# Mutations in a nanobody against the 4-vinyl reductase 4VR

The target was the 4-vinyl reductase 4VR from Methanotorris formicicus.

Target sequence: MSYIAIKKIKEKGSEITLYEIGYEFGKFLKPKNIRELKTFFRKNNLGILEIESRKPFILKVRECAMCGGLEINEPICYFDAGLLAGALECILNKTVVVDEIKCMGQGYDACYFKIGVVNNNPTISEY

Starting nanobody, numbered sequentially along the chain: QVQLQESGGGLVQAGGSLRLSCAASGRTFSKYNVGWFRQAPGKEREFVATVTAHRGITVYADFVKGRFTLSRDNAKNMVYLQMNSLKPEDTAVYYCGAAPPGASYTNENSYKYWGQGTQVTVSS

All structures and binding effects described here were computed, and none was measured.

## R to V at position 55 and S to N at position 104

With valine in CDR2 and asparagine in CDR3, predicted binding was greatly reduced from the start. The nanobody's R55 had formed a salt bridge with target E89 and a hydrogen bond with Y23, while its S104 had hydrogen-bonded to target D99 and the E100 backbone. The candidate could not be placed reliably, and neither mutation could be blamed alone.

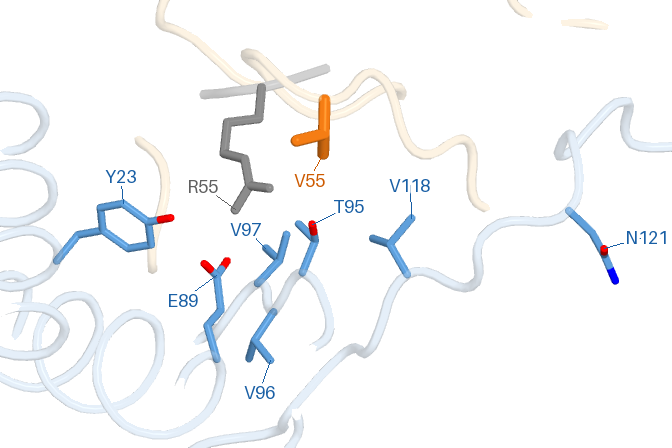
R to V at position 55 near target Y23 and E89, with the old side chain gray, the new one orange and target residues blue. These views use one predicted model apiece and draw its polar contacts as dashes; the discussion ignores those that don't recur across predictions.

## R to F at position 55 and G to A at position 102

This CDR2 and CDR3 pair also sharply reduced predicted binding, leaving no dependable pose. Phenylalanine could not replace arginine's charge opposite target E89, and alanine added bulk where glycine had grazed target Y19 and Y78. Either might have mattered.

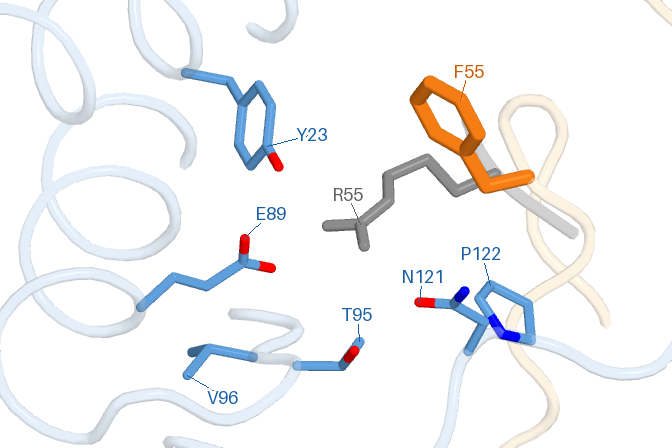
R to F at position 55, laid onto the earlier pose, near target Y23 and E89.

## P to Y at position 101

Tyrosine at this CDR3 position left predicted binding essentially unchanged. Proline had only brushed target Y78, whereas tyrosine rested against T17 and E20. The extra contact brought no evident benefit, and the mutation was not kept.

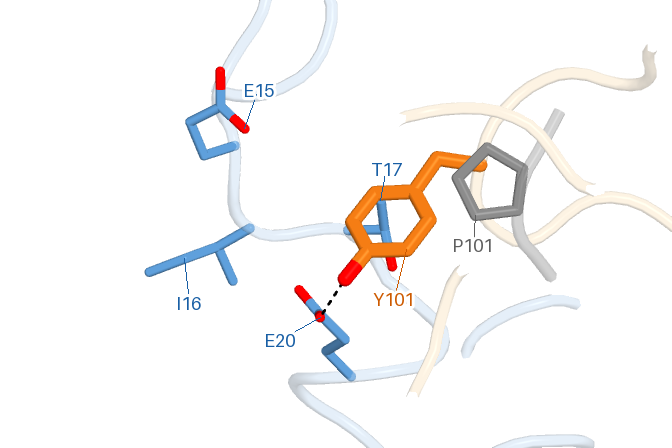
P to Y at position 101, with target T17 and E20.

## S to I at position 104

Predicted binding was greatly reduced by isoleucine alone, and no reliable pose emerged. Serine had nestled against target P75 while bonding to D99 and E100. A larger, branched, nonpolar side chain probably fitted this polar spot poorly.

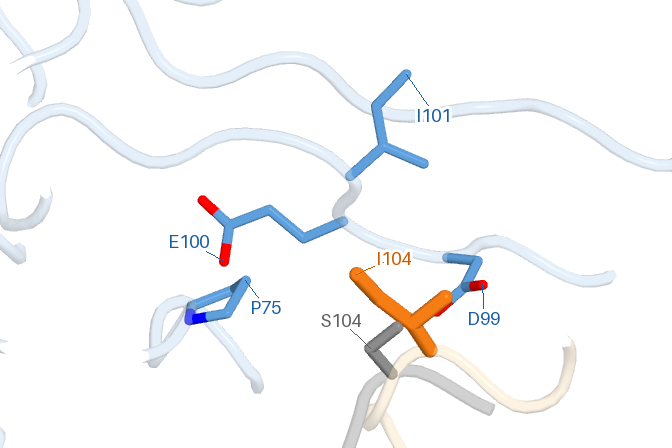
S to I at position 104, with target P75, D99 and E100.

## T to L at position 58

Leucine at this CDR2 position improved predicted binding, giving a new best design so far. Threonine had scarcely reached target T123, but the longer leucine lay against E126, plausibly burying more surface. The nanobody's R55 also gained a hydrogen bond to the target's V96 backbone.

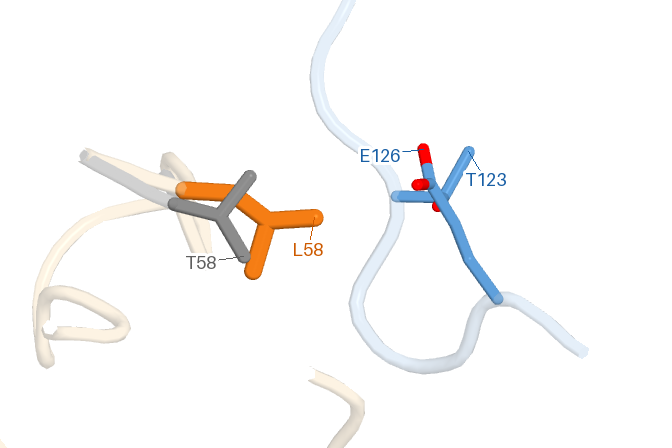
T to L at position 58, with target T123 and E126.

## R to M at position 55

Methionine, introduced into the L58 design, reduced predicted binding. It touched target T95 but lost arginine's salt bridge to E89 and hydrogen bonds to Y23 and V96. A long side chain was apparently insufficient without the charged, hydrogen-bonding tip.

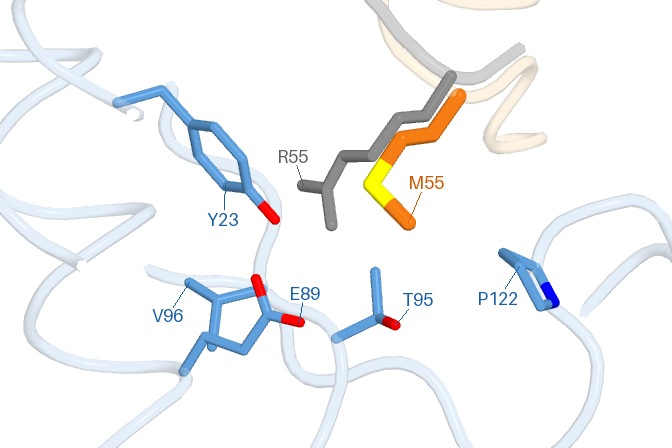
R to M at position 55, with target Y23, E89, T95 and V96.

## A to W at position 103 and S to N at position 104

For these neighboring CDR3 mutations, predicted binding was greatly reduced and the placement uncertain. The nanobody's A103 had sat against target Y78, and its S104 against P75. Enlarging both may have crowded the loop, although their effects could not be separated.

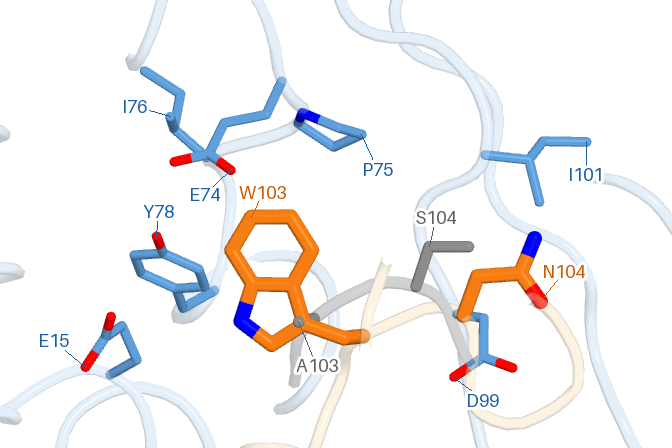
A to W at position 103 and S to N at position 104, with target P75, Y78 and D99.

## R to Y at position 55 and G to H at position 56

Two rings in CDR2 left predicted binding severely reduced, without a trustworthy pose. Tyrosine could not form arginine's salt bridge to target E89. The glycine had made no stable target contact, but its flexibility may have served the loop.

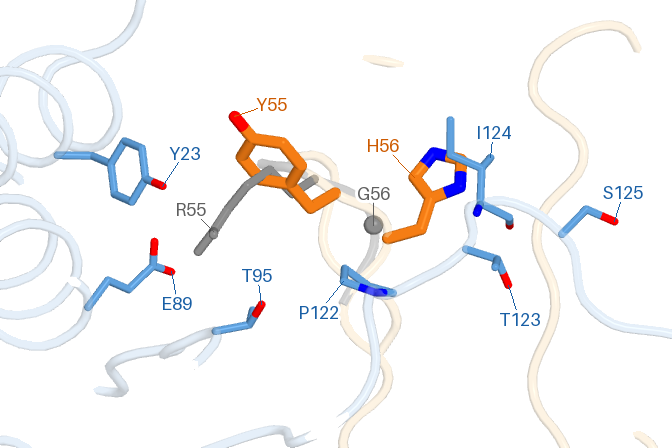
R to Y at position 55 and G to H at position 56, laid onto the earlier pose, near target Y23, E89 and P122.

## H to F at position 54 and Y to F at position 105

Together, the phenylalanines improved predicted binding, and both joined L58 in the best design so far. In CDR2, F54 retained histidine's contacts with target Y19, E20 and Y23. In CDR3, F105 kept tyrosine's contacts with target V97 and D99, including its backbone hydrogen bond, and added Y127. Less polar rings may have suited these partly aromatic surfaces, though neither was tested alone.

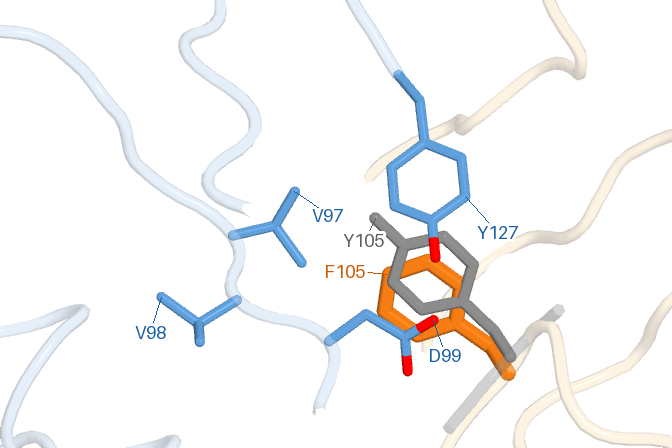
Y to F at position 105, with target V97, D99 and Y127.

## S to R at position 104 and F to L at position 105

Predicted binding was greatly reduced with arginine and leucine in CDR3. The pose shifted, and R104 met target I101 in place of serine's partners P75 and D99, while L105 lacked the ring's contact with target V97. The nanobody's T106, N109 and S110 also lost hydrogen bonds, suggesting a wider disturbance of the loop.

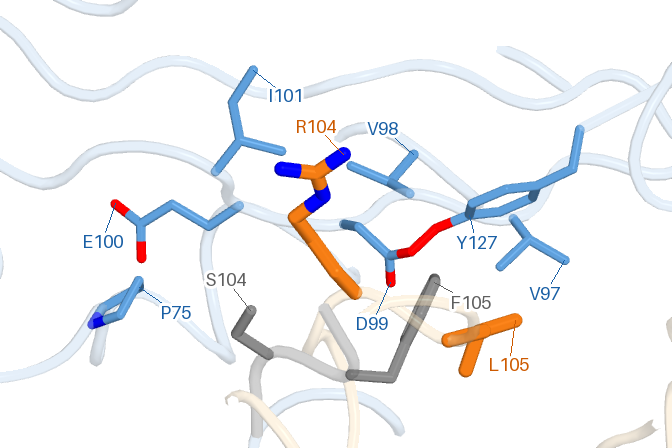
S to R at position 104 and F to L at position 105, with target V97, D99, I101 and Y127.

## G to L at position 102 and N to G at position 109

This CDR3 pair strongly reduced predicted binding. Leucine pressed against target E15, Y19 and Y78, but glycine gave up asparagine's hydrogen bond to the target's N73 backbone. The nanobody's A103 and S104 also lost contact with target Y78 and P75, respectively, so the added bulk may have displaced its neighbors.

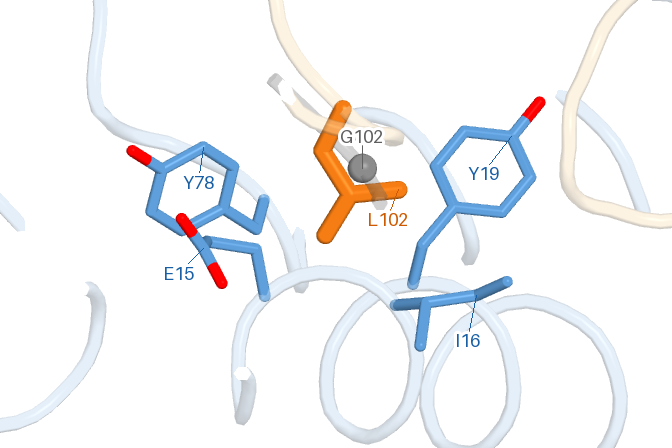
G to L at position 102, with target E15, Y19 and Y78.

## S to T at position 104

Even threonine reduced predicted binding. It touched target D99 but lost serine's hydrogen bond there and its contact with P75, and the pose shifted. Because threonine retains a hydroxyl, the result suggested that size or branching was the difficulty.

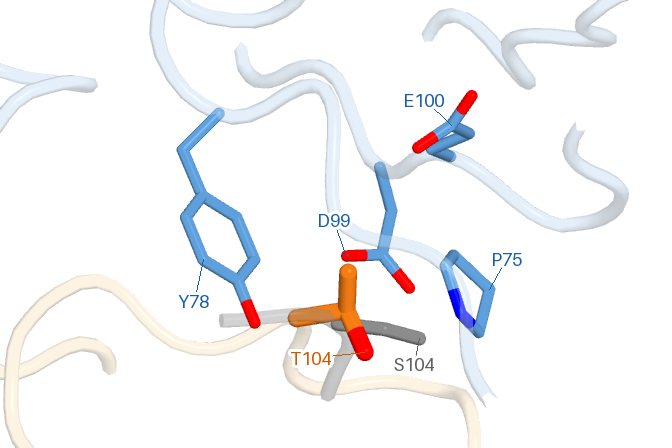
S to T at position 104, with target P75 and D99.

## T to A at position 106

With alanine at this CDR3 position, predicted binding was about the same, and the mutation was not retained. Threonine's side-chain hydrogen bonds to target D99 and Y127 gave way to a backbone bond to D99. New backbone bonds from the nanobody's Y60 and D62 to target S125 and Y127 may have compensated.

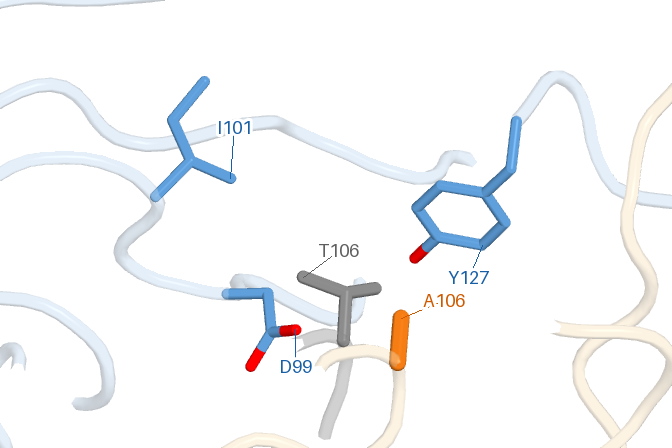
T to A at position 106, with target D99 and Y127.

## V to A at position 59 and T to S at position 106

These smaller residues in CDR2 and CDR3 greatly improved predicted binding, and both entered the best design so far. The pose shifted: position 59 exchanged target Y127 for I124, and S106 merely grazed Y127, without threonine's hydrogen bonds. The nanobody's K31, R55 and I57 gained contacts with target T17, T95 and V118, respectively, although its S104 let go of P75 and its bond to D99. Trimming the pair perhaps allowed a better overall fit.

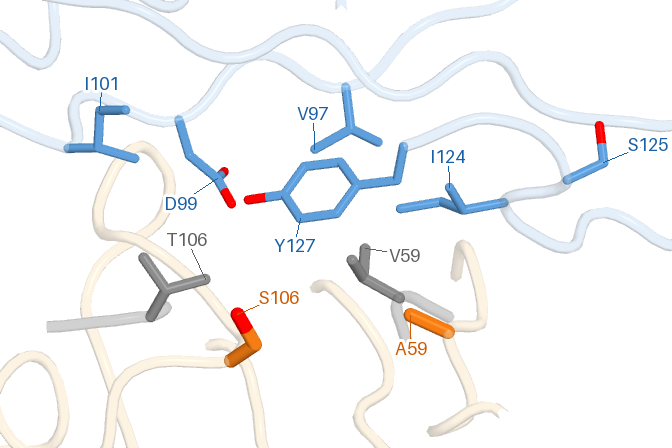
V to A at position 59 and T to S at position 106, with target D99, I124 and Y127.

## G to L at position 56 and A to S at position 103

Predicted binding was greatly reduced by this CDR2 and CDR3 pair, and the nanobody adopted a different pose. Glycine had skimmed target P122, whereas leucine skimmed D99. Serine retained little of alanine's contact with target Y78. These light contacts did not readily explain so large a loss.

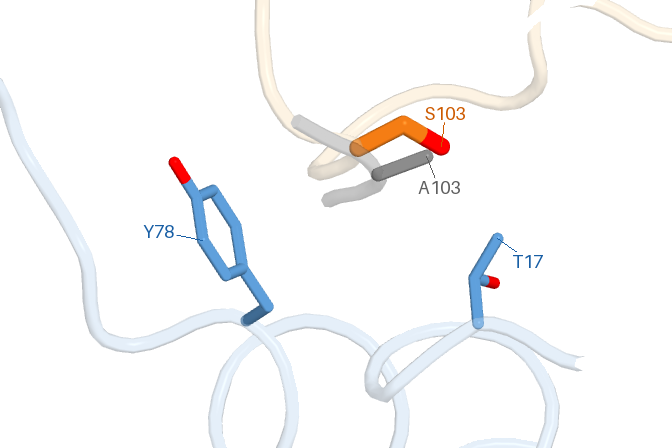
A to S at position 103, with the old binder laid onto the new pose, near target T17 and Y78.

## The final design and the target's preferences

The best design overall carried F54, L58, A59, F105 and S106. Its predicted binding was greatly improved over the start, and its interface was modelled with confidence.

Final sequence: QVQLQESGGGLVQAGGSLRLSCAASGRTFSKYNVGWFRQAPGKEREFVATVTAFRGILAYADFVKGRFTLSRDNAKNMVYLQMNSLKPEDTAVYYCGAAPPGASFSNENSYKYWGQGTQVTVSS

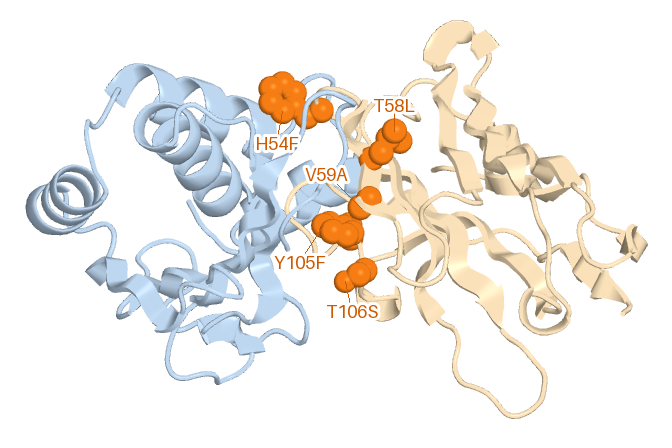
The final complex, with the target pale blue, the nanobody pale orange and the mutated side chains as orange spheres.

The predictions favored arginine at nanobody position 55, paired with target E89 and hydrogen-bonded to Y23 and T95. They also favored nonpolar rings at 54, against target Y19 and Y23, and at 105, against I124 and Y127 with a backbone bond to D99. Aliphatic residues suited nanobody positions 57 to 59, along target V97, V118, T123 and I124, where L58 also formed backbone hydrogen bonds. The nanobody's K31 and K112 supplied salt bridges to target E20 and E74, though neither was varied.

Small residues were favored at nanobody position 104 and, as a pair, at 59 and 106. The changes to avoid were removing R55 and enlarging S104. Enlarging G56, G102 or A103 also accompanied large predicted losses, but only alongside other mutations, so that warning was less certain.